Researcher: The target is a HicB-like antitoxin from Dehalococcoides mccartyi, possibly just one domain of it, and the binder is a nanobody.

Target sequence: METISKNLDYYMGLPYTVVIEPDEDNDGGTYYVARALELTGCIGDGDTPEEALESLAIHKRMWIESQLADGASIPEPQQKFNDYTKLIA

Starting nanobody: QVQLQESGGGLVQAGGSLRLSCAASGTILSDLRSGWYRQAPGKEREFVAAITIFGSTDYADSVKGRFTISRDNAKNTVYLQMNSLKPEDTAVYYCAVSFLNHGSYDNPDYWGQGTQVTVSS

Predicted complex (target, then binder):
């Protein structure tokens, strides 16, 4: 009946939907932008897709920390598989 | 609550050198793009230099070859080494950080308070 405490580690482990797209900087060079679709405004970027993902993880941690400090709700991924039948019991 | 504190500004003769420091609290600078900006009286703030979380650097054309940005992760501090200073380098210099490593330099996420650099003839 009581919910499990949801801390930073809980949210960092959730399977958020990540999209990585190339983009063009002002000098015409290519870089990559990674977005966590469920977390509005949570993006990262880098010279490679791997760097963009690392940048996204850093930004996501800071975003989640801020929301937790404010007591705000944090969106969870739509396709999260929880055993909700056990939570109802 | 990210706080950025610049230091090392002052008066210097043309041709001289100065090293600016920006110490951060409330964040880890190795997790953010750090940058230096400057604003001369009556002018818009302009980009000077940046260093990404991965160590890549970029500079405004007006300072290339004279200024060097670096970061000391152990001290959580970013530096701007300014050599061969000119009177046109006179400005308030600001430290700033951003979550993004690429794209526009126009809108950093956090700013310092600024430190005055004056280059005299």
């Amino acid at each position: 009946m009581e919910t499990i405490s949801k801390n930073l580690d809980y949210y960092m482990g959730l399977p958020y939907t990540v999209v990585i797209e190339p983009d063009e900087d002002n000098d015409g060079g290519t870089y990559y932008v990674a977005r966590a679709l469920e977390l509005t405004g949570c993006i990262g970027d880098g010279d490679t897709p791997e760097e963009a993902l690392e940048s996204l993880a850093i930004h996501k941690r800071m975003w989640i920390e801020s929301q937790l400090a404010d007591g705000a709700s944090i969106p969870e991924p739509q396709q999260k598989f929880n055993d909700y039948t056990k939570l109802i019991a | 609550q990210v706080q950025l504190q610049e230091s090392g500004g002052g008066l210097v003769q043309a041709g001289g050198s100065l090293r600016l420091s920006c110490a951060a609290s409330g964040t880890i600078l190795s997790d953010l793009r750090s940058g230096w900006y400057r604003q001369a009286p009556g002018k818009e703030r302009e980009f000077v230099a940046a260093i990404t979380i991965f160590g890549s650097t970029d500079y405004a054309d007006s300072v290339k070859g004279r200024f060097t940005i670096s970061r000391d992760n152990a001290k959580n501090t970013v530096y701007l080494q300014m050599n061969s200073l000119k009177p046109e380098d006179t400005a308030v210099y600001y430290c700033a950080v951003s979550f993004l490593n690429h794209g526009s330099y126009d809108n950093p996420d956090y700013w310092g308070q600024g430190t005055q650099v004056t280059v005299s003839s």

What is the site like?

Modeller: It spans strands, a loop and a helical stretch. It is rich in acidic residues, including Asp45, Asp47, Glu51 and Glu54, with nonpolar surface at Ile43, Ile58 and Met62. Numbering is sequential along each chain, with no antibody scheme. All structures and effects here are computed, and none is measured by experiment.

Researcher: What happens to binding if we go with L32F and G103A?

Modeller: It is predicted to improve greatly. The starting nanobody has no reliable placement, whereas this variant settles with Phe32 of CDR1 against the target's Met62 and Ala103 of CDR3 grazing Asp45. An aromatic ring suits methionine's nonpolar, sulfur-bearing side chain, though the edits share the credit. Both are carried forward.

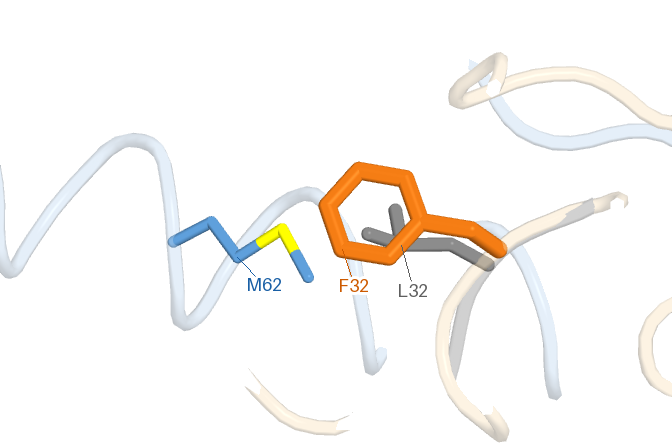
L32F beside the target's Met62, with the old side chain gray, the new one orange and target residues blue. Dashes in these pictures mark polar contacts in a single prediction; the discussion ignores those that don't recur across predictions.

Researcher: Would F32Y with A103G be a gain or a loss against the best design so far?

Modeller: A predicted loss, so neither stays. Tyr32 still rests on the target's Met62, while Gly103 gives up the light touch on Asp45. The added hydroxyl or a more flexible CDR3 could be responsible.

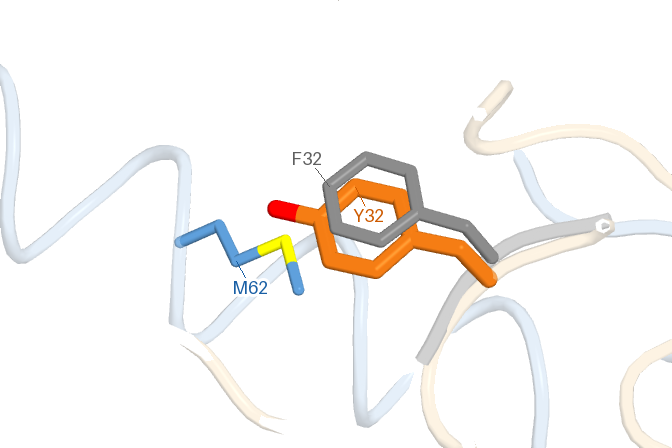
F32Y with the target's Met62.

Researcher: Identify the impact of F54R and H102R on binding strength.

Modeller: Predicted strength falls sharply, and the variant, lacking a dependable pose, is dropped. Phe54 in CDR2 had lain against the target's Glu51 and Glu54. His102 in CDR3 had fitted against Tyr31, Asp45 and Gly46, hydrogen bonding to Asp47 and, through the backbone, to Asp45. Matching the site's charge apparently cannot replace the fit of these rings.

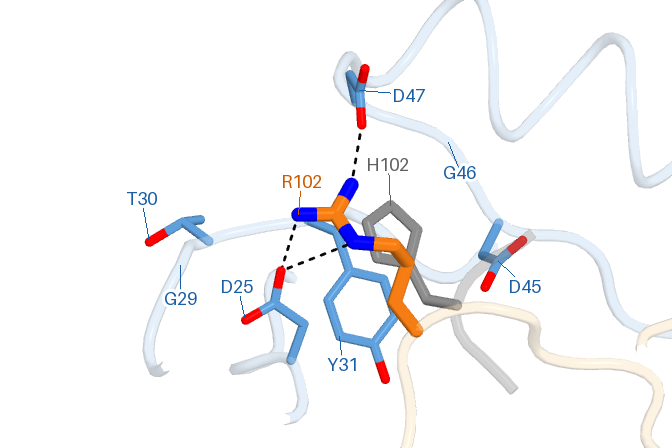
H102R among target residues including Tyr31, Asp45, Gly46 and Asp47.

Researcher: I'm planning to introduce I53R and F54R. What happens to binding?

Modeller: Predicted binding decreases steeply, so we leave them out. CDR2 gives up Ile53, which sat against the target's Ser55, along with the Phe54 ring, and no convincing complex forms. Neighbouring arginines may be too long and polar for this spot.

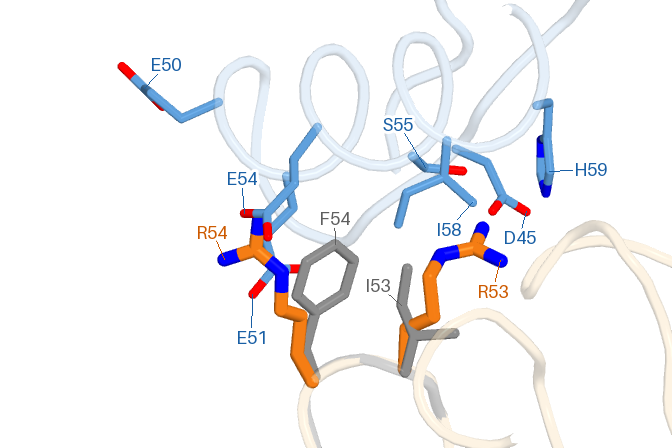
I53R and F54R laid onto the earlier pose, near the target's Glu51, Glu54 and Ser55.

Researcher: What if we go with F54L and A103L?

Modeller: Predicted binding is roughly unchanged, and the best design so far stands. The pose shifts: Leu54 meets the target's Glu50, Glu51 and Glu54, with a backbone hydrogen bond to Glu51, and Leu103 forms one to Asp47. The binder's Thr52 and Ile53 also gain contacts on the helix. However, Leu100 leaves the target's Ile43 and Gly44, and His102 loses its bond to Asp47, so the changes seem to cancel.

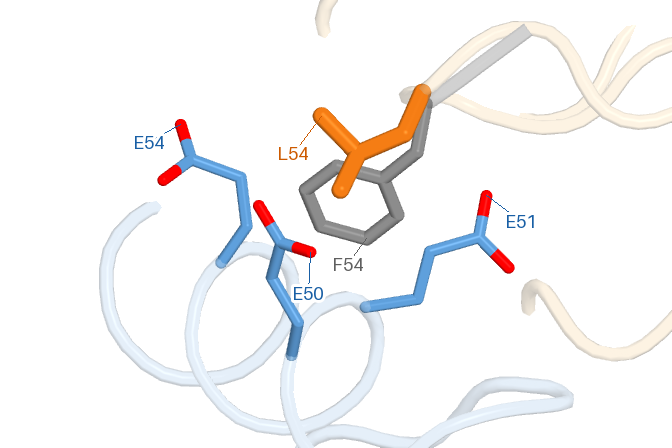
F54L by the target's Glu50, Glu51 and Glu54, with the old binder laid onto the new pose.

Researcher: Would F32W with F54Y be a gain or a loss?

Modeller: A large predicted loss, with no trustworthy pose, so both are discarded. The rings facing the target's Met62 and helical glutamates stay aromatic but grow. Either the extra bulk or the hydroxyl may fit badly.

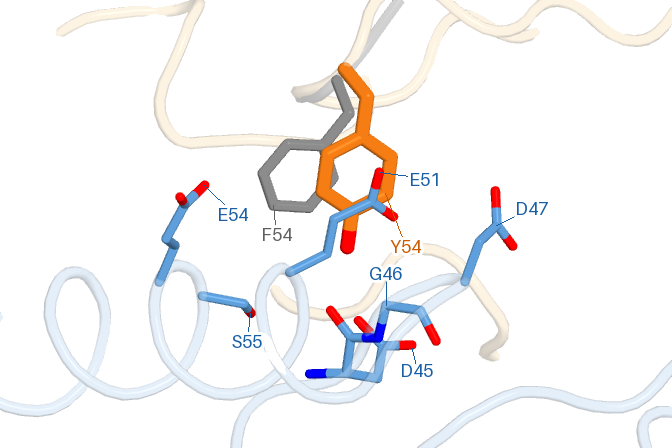
F54Y near the target's Asp47, Glu51, Glu54 and Ser55.

Researcher: Identify the impact of D31T and F54S.

Modeller: Computed binding strength decreases greatly, and neither is kept. The binder's Asp31 in CDR1 had leaned on the target's Ile58 and Met62. Changing it while shrinking Phe54 to serine leaves the placement uncertain, perhaps because too little surface remains against the helix.

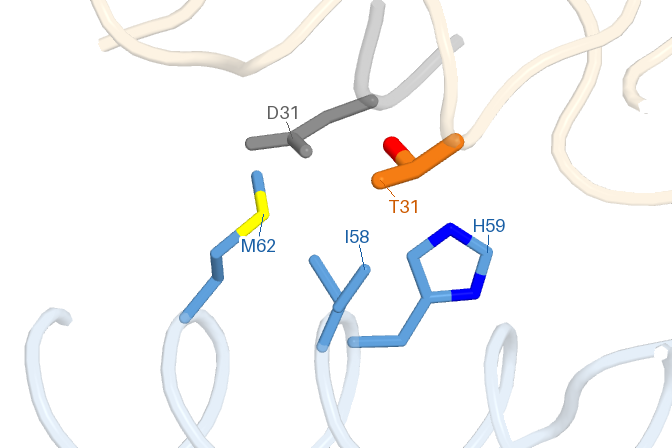
D31T near the target's Ile58, His59 and Met62.

Researcher: I'm planning on F32L and F54R. What happens?

Modeller: Predicted binding decreases, so we pass. The nanobody docks differently, with Arg54 against the target's Asp25 and Tyr31 and forming salt bridges to Asp45 and Asp47. Leu32 leaves Met62 and only brushes Ile43. The new charge pairs apparently do not repay the lost arrangement.

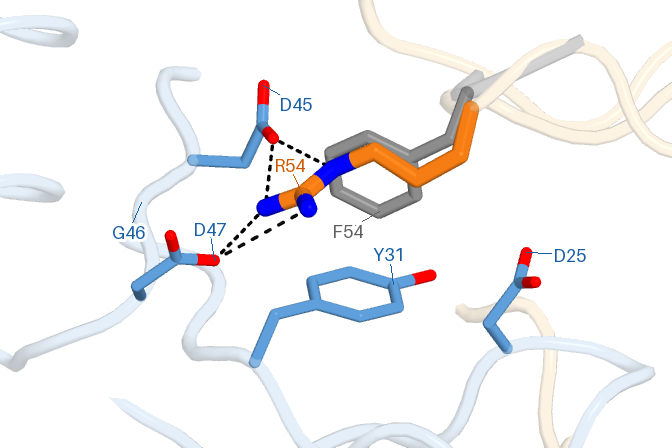
F54R by the target's Asp25, Tyr31, Asp45 and Asp47, with the old binder laid onto the new pose.

Researcher: What happens to binding with F32L and S56L?

Modeller: It is expected to get weaker, so these are set aside. Leu32 only skims the target's Met62, and Leu56 in CDR2 touches Asp47 as faintly as serine did. The thinner methionine contact is a plausible cause, and leucine offers an aspartate no polar partner.

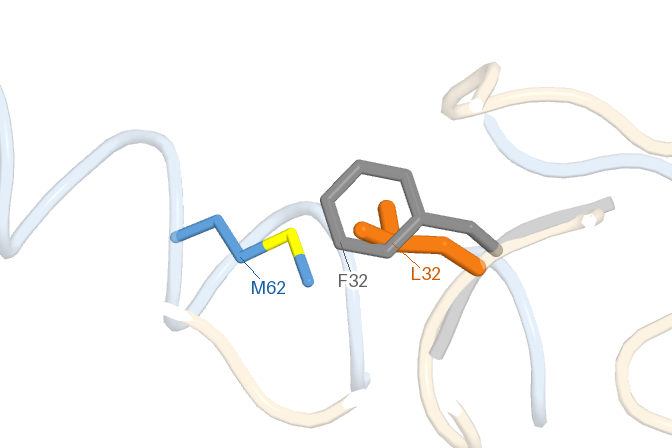
F32L with the target's Met62.

Researcher: Would F54A with F99W be a gain or a loss?

Modeller: A heavy predicted loss, and neither goes forward. Phe99 in CDR3 had pressed against the target's His59 and Met62, with a backbone hydrogen bond to His59. The variant finds no clear placement. Tryptophan may crowd that spot, while alanine removes most of the side chain at 54.

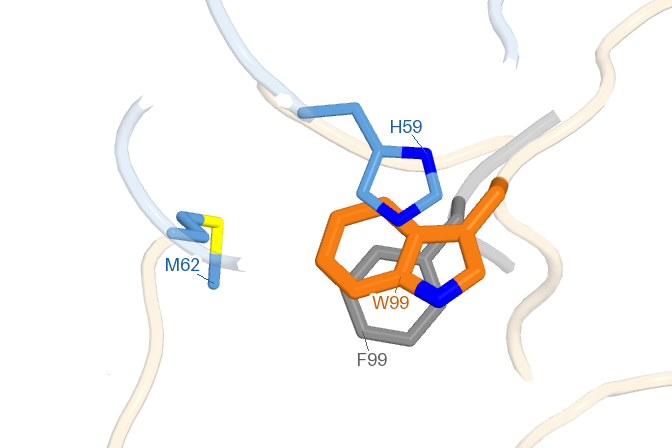
F99W near the target's His59 and Met62.

Researcher: Identify the impact of S56R and F99Y.

Modeller: Predicted binding strength increases, making this the best design so far. Where Ser56 hardly reached the target's Asp47, Arg56 lies against it and forms salt bridges with Asp47 and Glu51. Tyr99 keeps the ring against His59 and Met62, though the backbone hydrogen bond goes. The charge pairing looks the likelier source of the gain, but no variant separates the edits.

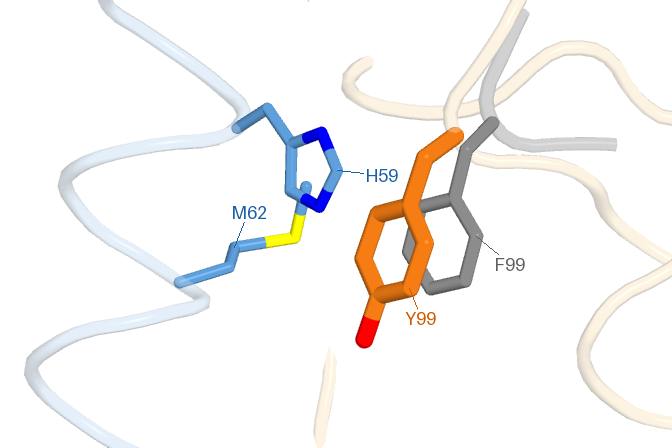
F99Y with the target's His59 and Met62.

Researcher: I'm planning to add F54R and D109V. What happens to binding?

Modeller: It drops sharply in the prediction, with no settled pose, so both are left out. The binder's Asp109 in CDR3 had no lasting target contact, which points toward the loss of the Phe54 ring. Valine could also disturb the loop's shape.

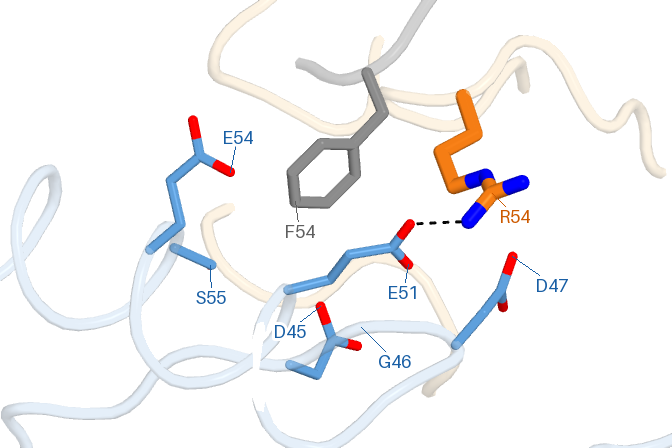
F54R near the target's Asp45, Asp47, Glu51 and Glu54.

Researcher: What if we go with D31E and S104Y?

Modeller: Predicted binding gets weaker, and we keep neither. Glu31 stays on the target's Ile58 and gains a salt bridge to Arg61, but loses Met62. In CDR3, Ser104 had grazed the target's Asp25 and Tyr31, and Tyr104 merely grazes Asp25 and Asn26. The salt bridge may be worth less than the methionine contact.

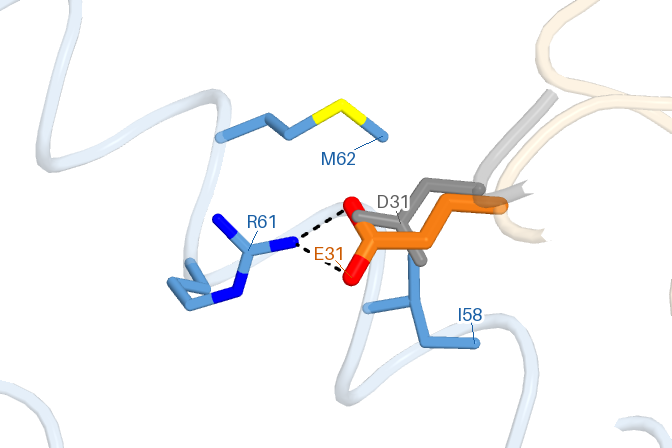
D31E with the target's Ile58, Arg61 and Met62.

Researcher: Would I53Y with F54D be a gain or a loss?

Modeller: A large predicted loss, so they are dropped. The pose shifts, and neither new residue holds onto the target. The binder's Asp31 leaves Met62, and Arg56 loses its packing against Asp47 and its bridge to Glu51. His102 and Ala103 gain hydrogen bonds to the target's Asp45 and Asn26, evidently too little compensation. Aspartate at 54 is probably repelled by the nearby glutamates.

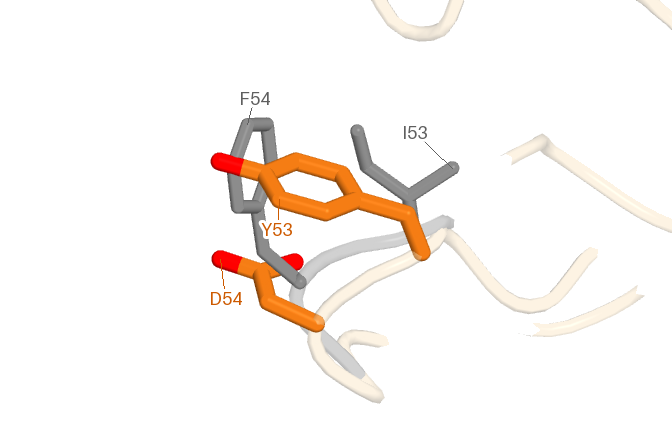
I53Y and F54D with the old binder laid onto the new pose and no target residue close enough to draw.

Researcher: Identify the impact of D31W and Y105W.

Modeller: Modelled binding strength decreases greatly, and both are discarded. Trp31 still covers the target's Ile58 and Met62. In CDR3, however, Tyr105 had rested on the target's Tyr31 and Asp45, whereas Trp105 only brushes Asn26. That lost grip on the strands is the more visible explanation.

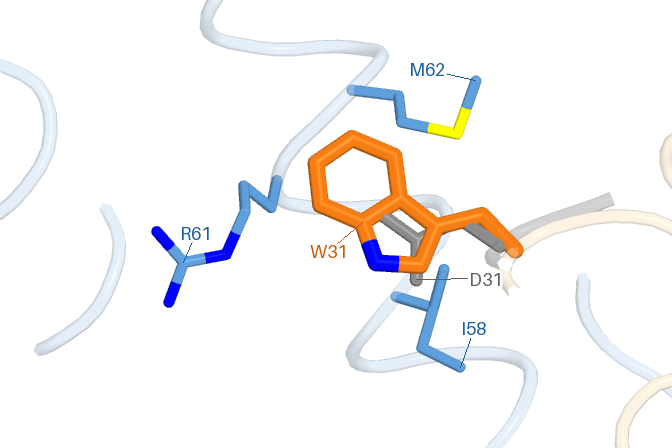
D31W with the target's Ile58, Arg61 and Met62.

Researcher: I'm planning to introduce F54M and Y99W. What happens?

Modeller: Predicted binding decreases steeply, with no credible pose, so neither stays. Methionine replaces a flat ring with a flexible chain beside the target's glutamates. Tryptophan at 99 again accompanies a large loss and may be too big beside His59 and Met62, although position 54 changes both times.

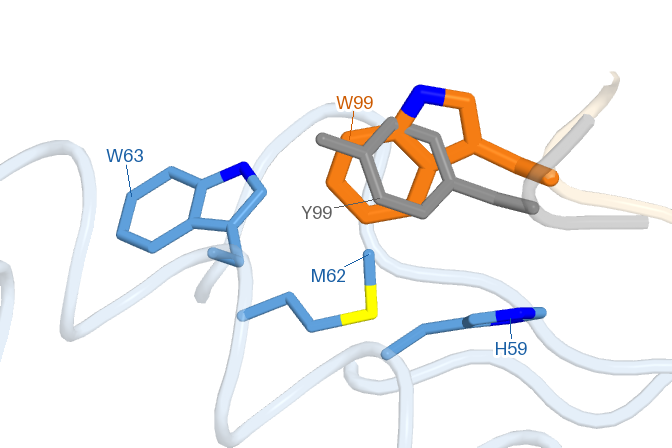
Y99W near the target's His59, Met62 and Trp63.

Researcher: What happens to binding if we go with F32S and F54L?

Modeller: It is predicted to get much weaker, and we leave these out too. The rings facing the target's Met62 and glutamates are both gone, and the pose becomes unreliable. Leucine at 54 was tolerated with Phe32 and Leu103 present, so suspicion falls on Ser32, though the surrounding sequence differs.

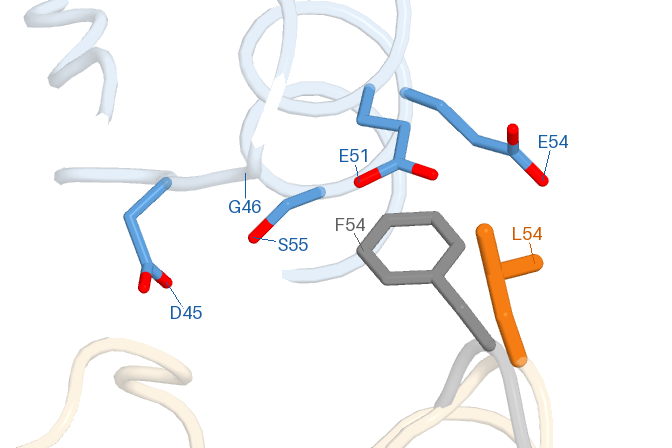
F54L laid onto the earlier pose, near the target's Glu51, Glu54 and Ser55.

Researcher: Would F54W with A103P be a gain or a loss?

Modeller: A predicted gain, and both join the best design so far. Trp54 keeps the contact with the target's Glu51, extends to Gly46 and Ser55, and hydrogen bonds to Glu54. Indole offers a broad face and an NH donor, which plausibly suits this acidic patch. Arg56 no longer lies against Asp47 but keeps its salt bridges. Pro103, like the alanine just before it, makes no stable contact, yet it may help by stiffening CDR3.

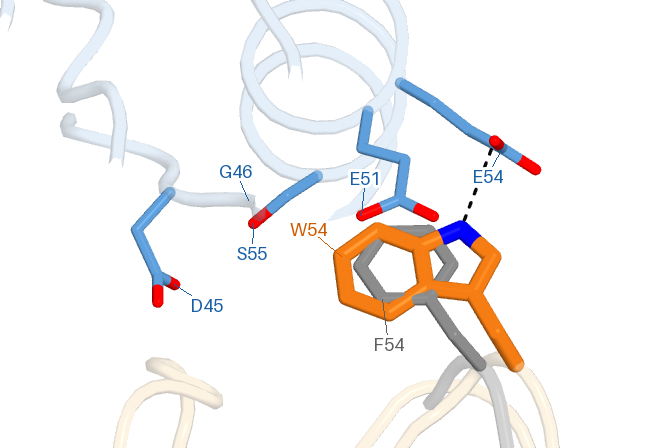
F54W with the target's Gly46, Glu51, Glu54 and Ser55.

Researcher: Identify the impact of W54R and R56H.

Modeller: Predicted binding strength falls greatly, with no well-defined pose, so neither is kept. The binder gives up the indole and Arg56, its partner for the target's Asp47 and Glu51. Histidine is shorter and mostly neutral, so it is unlikely to sustain those salt bridges.

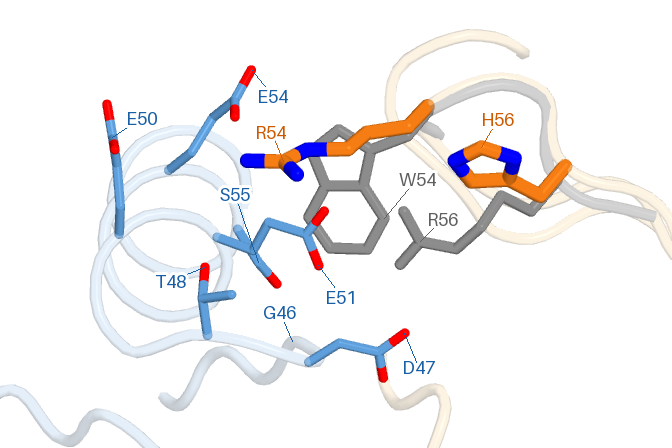
W54R and R56H laid onto the earlier pose, near the target's Asp47, Glu51 and Glu54.

Researcher: Which design is best overall?

Modeller: The one carrying L32F, F54W, S56R, F99Y and G103P relative to the start. Its predicted binding is far better, and its modelled interface is confident.

Final sequence: QVQLQESGGGLVQAGGSLRLSCAASGTILSDFRSGWYRQAPGKEREFVAAITIWGRTDYADSVKGRFTISRDNAKNTVYLQMNSLKPEDTAVYYCAVSYLNHPSYDNPDYWGQGTQVTVSS

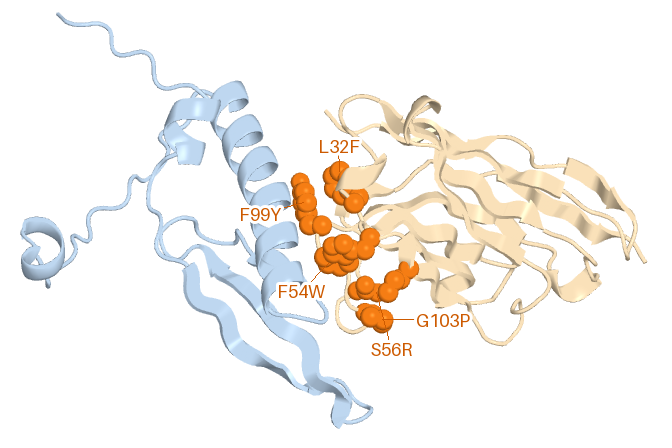
The final complex, with the target pale blue, the binder pale orange and side chains that differ from the start as orange spheres.

Researcher: What does this target want from a binder?

Modeller: The predictions favor enclosing the target's Met62 with the binder's Phe32, Asp31 and a tyrosine or phenylalanine at 99, which also cover Ile58 and His59. In CDR2 they favor Ile53 against Ser55, a broad hydrogen-bonding tryptophan at 54, and arginine at 56 to pair with Asp47 and Glu51.

CDR3 holds the strands in the final model. Leu100 lies along the target's Ile43, Gly44 and Asp45, while Asn101 and His102 make backbone hydrogen bonds to Asp45. His102 also bonds to Asp25, and its ring and that of Tyr105 meet the target's Tyr31.

Because the edits come in pairs, the cautions are inferences. The predictions disfavor charged or small residues at binder position 54, replacing Phe32, tryptophan at 99 or 105, and trading His102 for arginine. Even on this acidic surface, they favor positive charge where it reaches carboxylates without displacing a well-fitted ring.